Target: a ribosomal subunit interface protein from the Bacteroidota/Chlorobiota group (the sequence may be one domain of it): MIELKLKNLKEVEDSYRNEVEQICEEKSAYFHELFKKYNKDLVLEIIFDHSSSTYKVSASINLKSKKIIVAEEGKDILTIVTKLLNEFKKTVKRRYELERKDYEYKRKR

Starting binder, a 72-residue minibinder: MSPSRIIEVPAFFLDDEEEEEFQRLLQQAAGLDSDEGAIRFLQRYLRETDSPQGREIAIEAIESIRERMAAQ

In silico complex, binder last:
Amino acid sequence: MIELKLKNLKEVEDSYRNEVEQICEEKSAYFHELFKKYNKDLVLEIIFDHSSSTYKVSASINLKSKKIIVAEEGKDILTIVTKLLNEFKKTVKRRYELERKDYEYKRKR
Amino acid sequence: MSPSRIIEVPAFFLDDEEEEEFQRLLQQAAGLDSDEGAIRFLQRYLRETDSPQGREIAIEAIESIRERMAAQ
Repeated sequence: MIELKLKNLKEVEDSYRNEVEQICEEKSAYFHELFKKYNKDLVLEIIFDHSSSTYKVSASINLKSKKIIVAEEGKDILTIVTKLLNEFKKTVKRRYELERKDYEYKRKR
Repeated sequence: MSPSRIIEVPAFFLDDEEEEEFQRLLQQAAGLDSDEGAIRFLQRYLRETDSPQGREIAIEAIESIRERMAAQ
């Protein structure tokens, strides 16, 4: 099971907050399916920060073998959240596939 | 737009306070403007920390950044 946690969502301007939340929920659906049979409860954590005129956003997950963090920054919150989650998806999928292959080899040997 | 920074470290057994502390550390490093800046930040933390686990995490994070730099 995987849980989505959004921290400091109030850092996102009110007018974009619902749309940002929807994007995060939409993208998290991929991870629910990917980790459906994963033998650990996972938390996908997304943290928002806004300083001066720049947003900084990070996404993280603690797999059994690795902790993975990806971060983006920029002025357009919708753009950086979309880019962040696309990069995070690629990174997490690759690492999970490597973890699965390593586990399978150990069991067979 | 700045390029994404990715940090991957081995999973460590940590209590809840340690987990939150090191999550913030890694997120700070991932959010810096450059890979070199992130490494310098982590090296400073490495010199100043009293935590054996924090030291090990910082070392692994530096290695993760350097590996990705080398692969580019």

Nothing here has been measured in a lab: the structures are computed, and each effect is called from how a structure prediction model scores the interface.

### Variant 1: A11M + Q27H

Two mutations go in together. Ala11 sits in the loop after the binder's first strand, where it pairs backbone to backbone with the target's Ser65 and packs against it. Gln27, on helix 1, packs on the target's Ile47, Ser58 and Ile69 and hydrogen-bonds to Ser58.

The interaction made by the A11M + Q27H variant is predicted to gain strength over the starting design, so both mutations carry forward. Met11 keeps the backbone pairing and now also packs on the target's Asn62, Lys66 and Lys67. His27 keeps its Ser58 hydrogen bond but loses packing on Ile69. The longer Met side chain probably helps by covering more surface, though the pair was never split, so neither mutation can claim the credit.

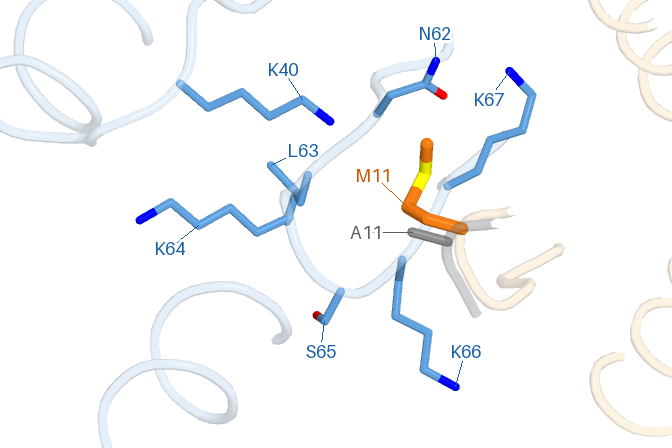
A11M in close-up, with the old side chain in gray, the new one in orange and the target's residues, including Ser65, Lys66 and Lys67, in blue. Throughout, dashed lines are the polar contacts of just the one model drawn; the discussion ignores those that don't recur across predictions.

### Variant 2: Q23D

Gln23 is on helix 1, one turn before His27. It hydrogen-bonds to the target's Glu45, Ser60 and Lys67.

After Q23D, the binder is predicted to show a gain in affinity over the current lead, and Asp23 is carried forward. It forms a salt bridge with the target's Lys67 and packs on it, at the price of sitting near Glu45, which has the same charge. Meanwhile His27 picks up hydrogen bonds to Glu45 and Ser60. A likely reason for the gain is that a negative side chain suits Lys67 better than a neutral one.

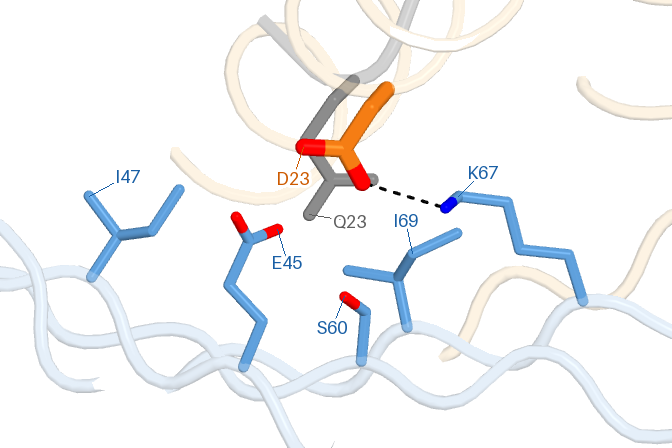
Q23D in close-up, with the target's Glu45, Ser60 and Lys67 among the residues drawn.

### Variant 3: S2M

Ser2 lies in the loop at the binder's N-terminus. Its contact is a hydrogen bond from its backbone to the target's Lys83; the side chain does nothing obvious.

If the binder takes on S2M, its engagement with the target will likely be preserved, without improving, so the current lead keeps Ser2. The backbone hydrogen bond disappears, and Met2 makes only marginal contact with the target's Glu72 and Lys83. Perhaps this end of the binder simply contributes little.

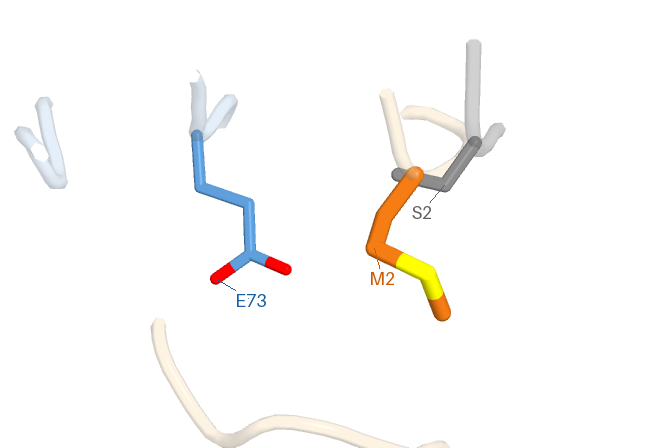
S2M in close-up, with the target's Glu73 drawn.

### Variant 4: V9I

Val9 is on the binder's first strand and pairs backbone to backbone with the target's Lys67. The mutation adds a single carbon to the side chain.

With V9I, the binder appears, in the model, to bind the target less tightly, so Val9 stays. The backbone pairing survives and Ile9 packs on Lys67, but Asp23 no longer packs there. The extra bulk may crowd a lysine that Asp23 is already using.

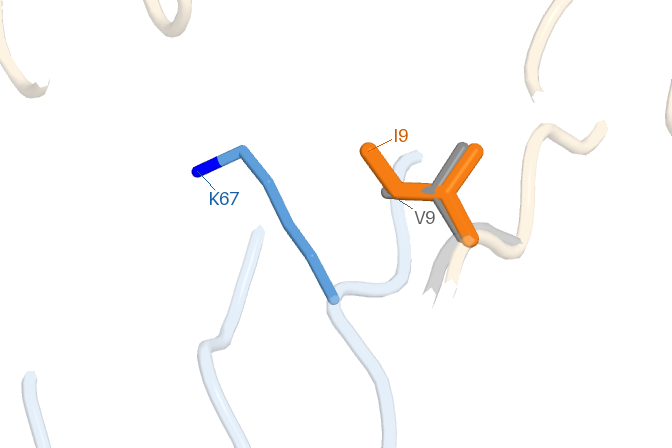
V9I in close-up, with the target's Lys67 drawn.

### Variant 5: M1H + P10L

Met1, at the N-terminus, packs on the target's Lys83. Pro10, at the end of the first strand, only grazes Ser65 and Lys66. Both change at once.

With M1H and P10L, the predicted affinity of the binder for the target falls, and by a lot. Neither mutation is kept. The model can't place His1 or Leu10 reliably, so there are no new contacts to interpret, and this variant alone can't say which mutation does the damage.

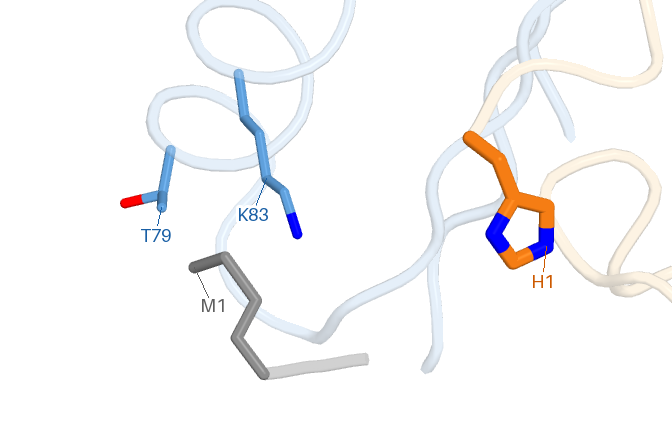
M1H laid onto the earlier design's pose, with the target's Thr79 and Lys83 drawn.

### Variant 6: E8F

Glu8 is on the first strand. It packs on the target's Ile68 and forms salt bridges with Arg94 and Arg95.

The interaction made by the E8F variant is predicted to lose a great deal of strength against the current lead, which keeps Glu8. Phe8 still packs on Ile68 and adds Thr91 and Arg95, so it isn't short of contacts. What it lacks is a negative charge to offer two arginines, and that is the likeliest reason for the drop.

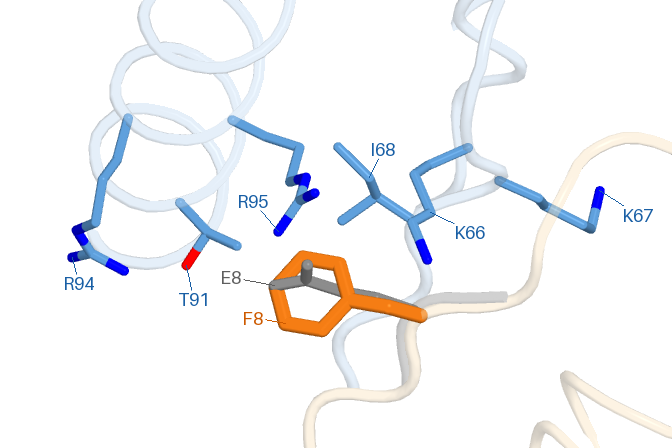
E8F in close-up, with the target's Ile68, Thr91, Arg94 and Arg95 among the residues drawn.

### Variant 7: G31R

Gly31 is near the end of helix 1. With no side chain to use, it makes one backbone hydrogen bond to the target's Lys56.

After G31R, the binder is predicted to show a large gain in affinity over the current lead, and Arg31 is carried forward. It packs on the target's Lys56, Val57 and Ser58 and hydrogen-bonds to Ser58. The probable reason is reach: a long side chain now covers a stretch of strand that glycine left bare.

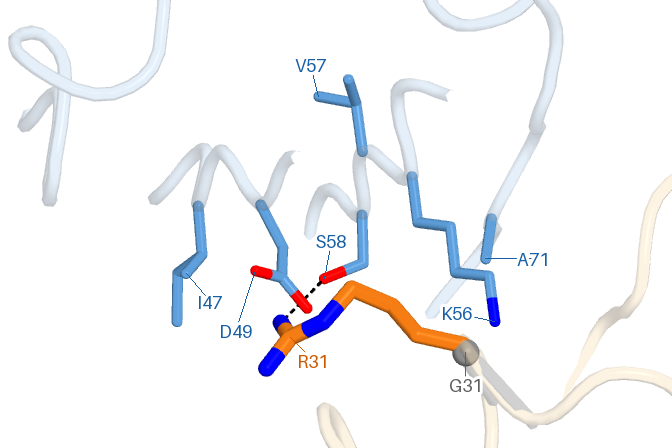
G31R in close-up, with the target's Lys56, Val57 and Ser58 among the residues drawn.

### Variant 8: F22A

Phe22 is on helix 1, next to Asp23, but has no lasting contact with the target.

If the binder takes on F22A, its engagement with the target will likely be preserved. That is no improvement, so Phe22 stays in the current lead. Ala22 just grazes Lys67. Around it, small contacts shift both ways: Asp23 gains a hydrogen bond to Asn62, while Ile6, Ile7 and Met11 each lose some packing. A side chain that wasn't touching the target probably had little to lose there.

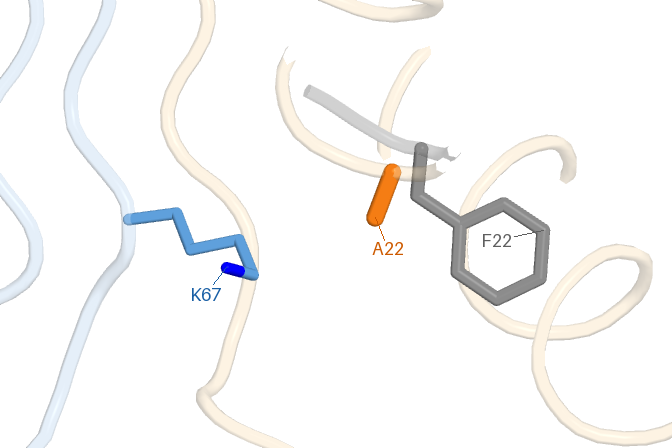
F22A in close-up, with the target's Lys67 drawn.

### Variant 9: I7L + F22A

F22A returns, this time with I7L. Ile7, on the first strand, pairs backbone to backbone with the target's Ile69 and packs on it. Phe22 again starts with no lasting contact.

With I7L and F22A, the binder appears, in the model, to bind the target less tightly, and neither mutation is kept. Leu7 holds both of its contacts with Ile69, but Ile6 loses its packing on Thr91, and Glu8 its packing on Ile68. Since F22A alone came out level, suspicion falls on I7L.

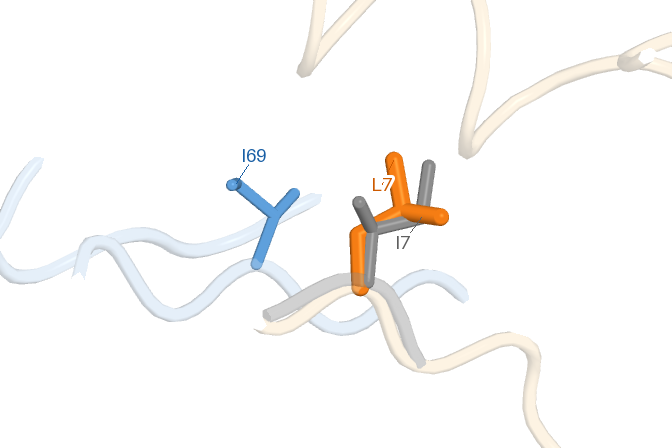
I7L in close-up, with the target's Ile69 drawn.

### Variant 10: A30N

Ala30, on helix 1 beside Arg31, lightly brushes the target's Ile69 and Ala71.

With A30N, the predicted affinity of the binder for the target falls sharply, so Ala30 stays. Asn30 brushes the same two residues plus Val70. Elsewhere, Ile7 loses its packing on Ile69, and His27 loses its hydrogen bond to Glu45. The likely problem is a larger, polar side chain pushed against a nonpolar patch.

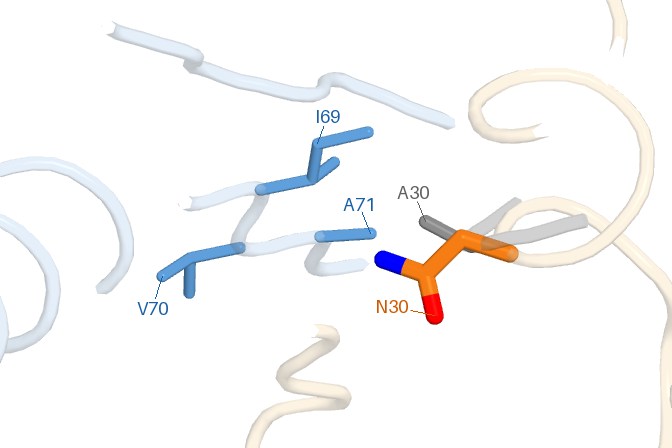
A30N in close-up, with the target's Ile69, Val70 and Ala71 drawn.

### Variant 11: E63R

Glu63 is on helix 3 and has no lasting contact with the target. The mutation reverses its charge.

The interaction made by the E63R variant is predicted to keep the strength of the current lead, which stays as it was. Arg63 makes no lasting contact either, which probably explains why even a charge reversal goes unnoticed.

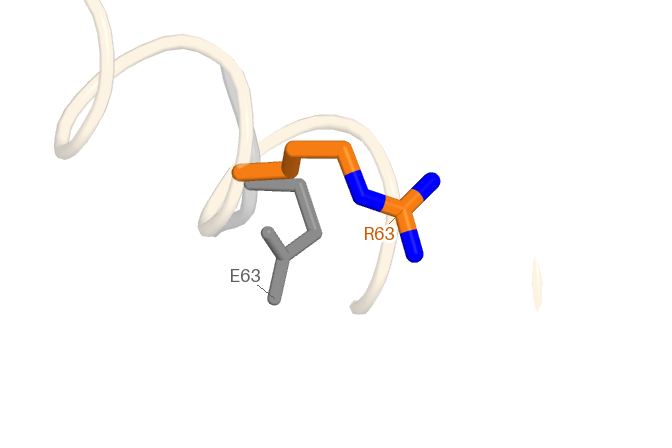
E63R in close-up, where no target residue is close enough to be drawn.

### Variant 12: S4A

Ser4, in the N-terminal loop, hydrogen-bonds to the target's Glu72.

After S4A, the binder is predicted to show parity in affinity with the current lead, and Ser4 is retained. Ala4 can't make that hydrogen bond, but it packs on Glu72 and Glu87 instead. The new packing may roughly pay for the lost bond.

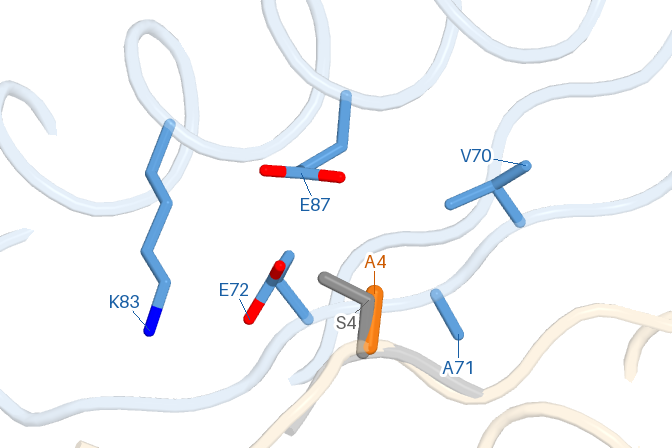
S4A in close-up, with the target's Glu72, Lys83 and Glu87 among the residues drawn.

### Variant 13: R31K

This one revisits position 31, where Arg31 packs on the target's Lys56, Val57 and Ser58 and hydrogen-bonds to Ser58.

If the binder takes on R31K, its engagement with the target will likely be preserved, so Arg31 stays in the current lead. Lys31 keeps all of those contacts and adds a salt bridge with Asp49 and a hydrogen bond to the backbone of Ile47. The extra contacts bring no predicted gain. Both side chains are long and positively charged, which may be what matters here.

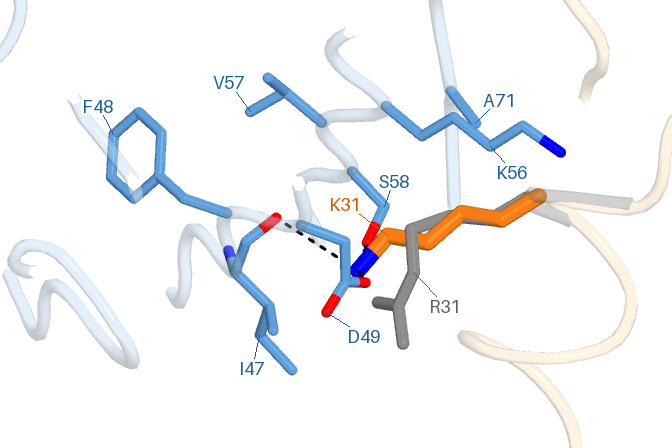
R31K in close-up, with the target's Ile47, Asp49, Lys56 and Ser58 among the residues drawn.

### Variant 14: I7L

Here I7L is tried alone. Ile7 has its backbone pairing with the target's Ile69 and its packing on the same residue.

With I7L, the binder appears, in the model, to bind the target less tightly, and Ile7 stays. Leu7 again keeps both contacts, while Ile6 loses its packing on Thr91. So the mutation is costly without F22A. Leucine is the same size but branches differently, and may fit this strand less well.

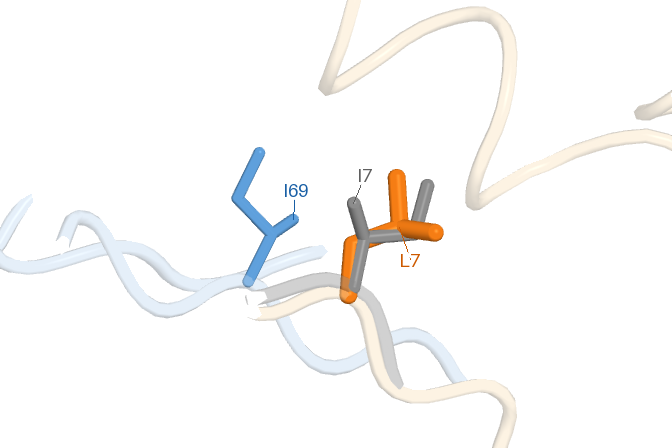
I7L, without F22A, in close-up, with the target's Ile69 drawn.

### Variant 15: E8K

Back to position 8, where Glu8 packs on the target's Ile68 and, in the current lead, forms a salt bridge with Arg95.

With E8K, the predicted affinity of the binder for the target falls, and Glu8 stays. Lys8 still packs on Ile68, but the salt bridge is gone. A positive side chain near the target's arginines likely meets repulsion. The contacts don't explain why this costs less than E8F did.

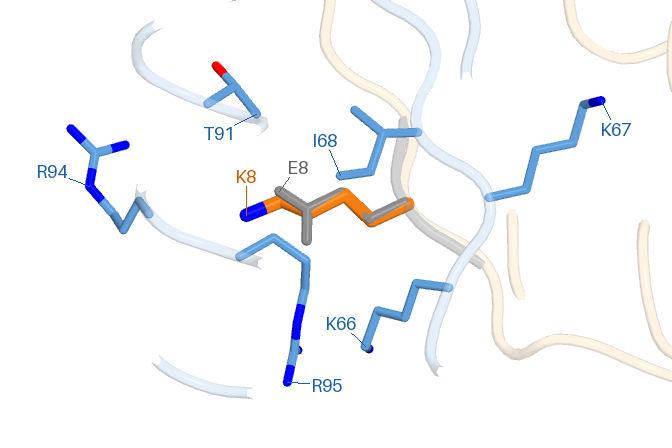
E8K in close-up, with the target's Ile68, Arg94 and Arg95 among the residues drawn.

### Variant 16: M1Q

Met1 has only a marginal contact with the target's Lys83 in the current lead.

The interaction made by the M1Q variant is predicted to keep the strength of the current lead, which retains Met1. Gln1 has the same marginal contact with Lys83. With so little touching, the side chain's identity probably matters little.

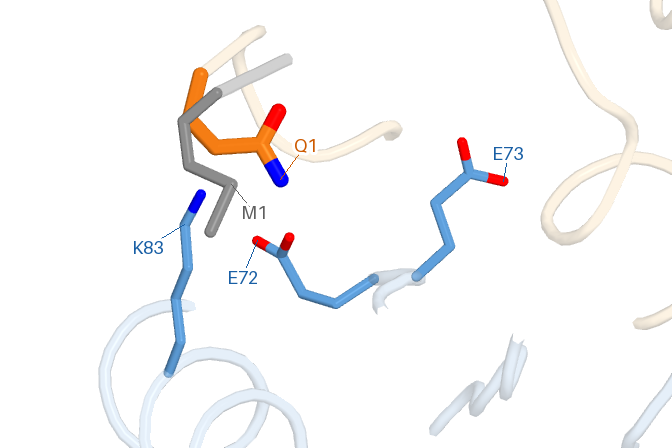
M1Q in close-up, with the target's Glu72, Glu73 and Lys83 drawn.

### Variant 17: S4A + I7L

Two familiar mutations are combined. Ser4 hydrogen-bonds to the target's Glu72; Ile7 pairs with Ile69 and packs on it.

After S4A and I7L, the binder is predicted to show a loss in affinity relative to the current lead, so neither is adopted. Ala4 packs on Glu72, and Leu7 keeps its contacts, but Ser2 loses its backbone hydrogen bond to Lys83, and Ile6 and Glu8 lose packing. S4A alone was level and I7L alone was worse, so I7L probably accounts for the loss.

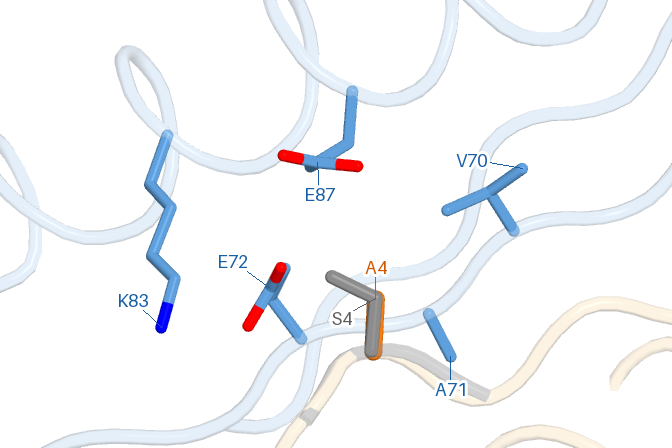
S4A, from the variant that also carries I7L, in close-up, with the target's Glu72 and Glu87 among the residues drawn.

### The final design

The best design overall is the one from variant 7. It carries A11M, Q27H, Q23D and G31R, and is predicted to bind far better than the starting design.

Final binder: MSPSRIIEVPMFFLDDEEEEEFDRLLHQAARLDSDEGAIRFLQRYLRETDSPQGREIAIEAIESIRERMAAQ

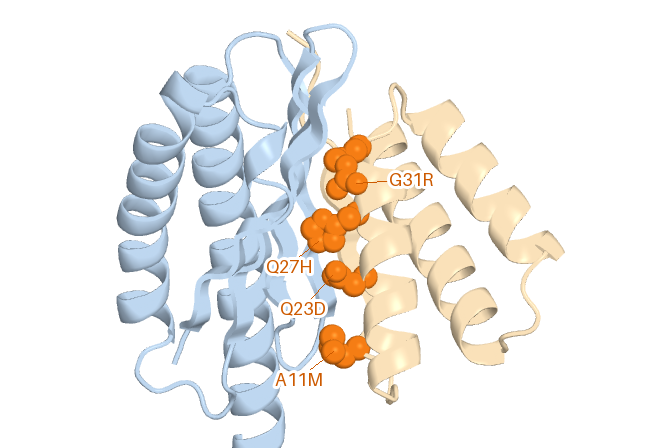
The whole final complex, with the target in pale blue, the binder in pale orange, and the side chains that differ from the start as orange spheres.

### What this target wants from a binder

The predictions favor a binder strand laid along the target's 65–71 stretch, with Arg5, Ile7, Val9 and Met11 pairing backbone to backbone. Side chains on that strand have little freedom. Position 7 prefers Ile to Leu, and position 9 prefers Val to the slightly larger Ile. Position 8 wants a negative charge facing the target's Arg94 and Arg95; both a large aromatic and a positive charge lose out.

Helix 1 covers the neighboring strands. Position 23 does better with Asp, which can pair with the target's Lys67. Position 31 favors a long, positively charged side chain, Arg or Lys, lying over Lys56 to Ser58. Position 30 should stay small and nonpolar; Asn is costly there. Met11 and His27 look useful, but they were only tested together.

The N-terminal loop is more forgiving: changes at positions 2 and 4, and Gln at position 1, leave the prediction level. Avoid combining M1H with P10L, though which one hurts is unresolved. Positions 22 and 63 have no lasting contact with the target, and the changes tried there make no predicted difference, so effort is better spent on the strand and the target-facing side of helix 1.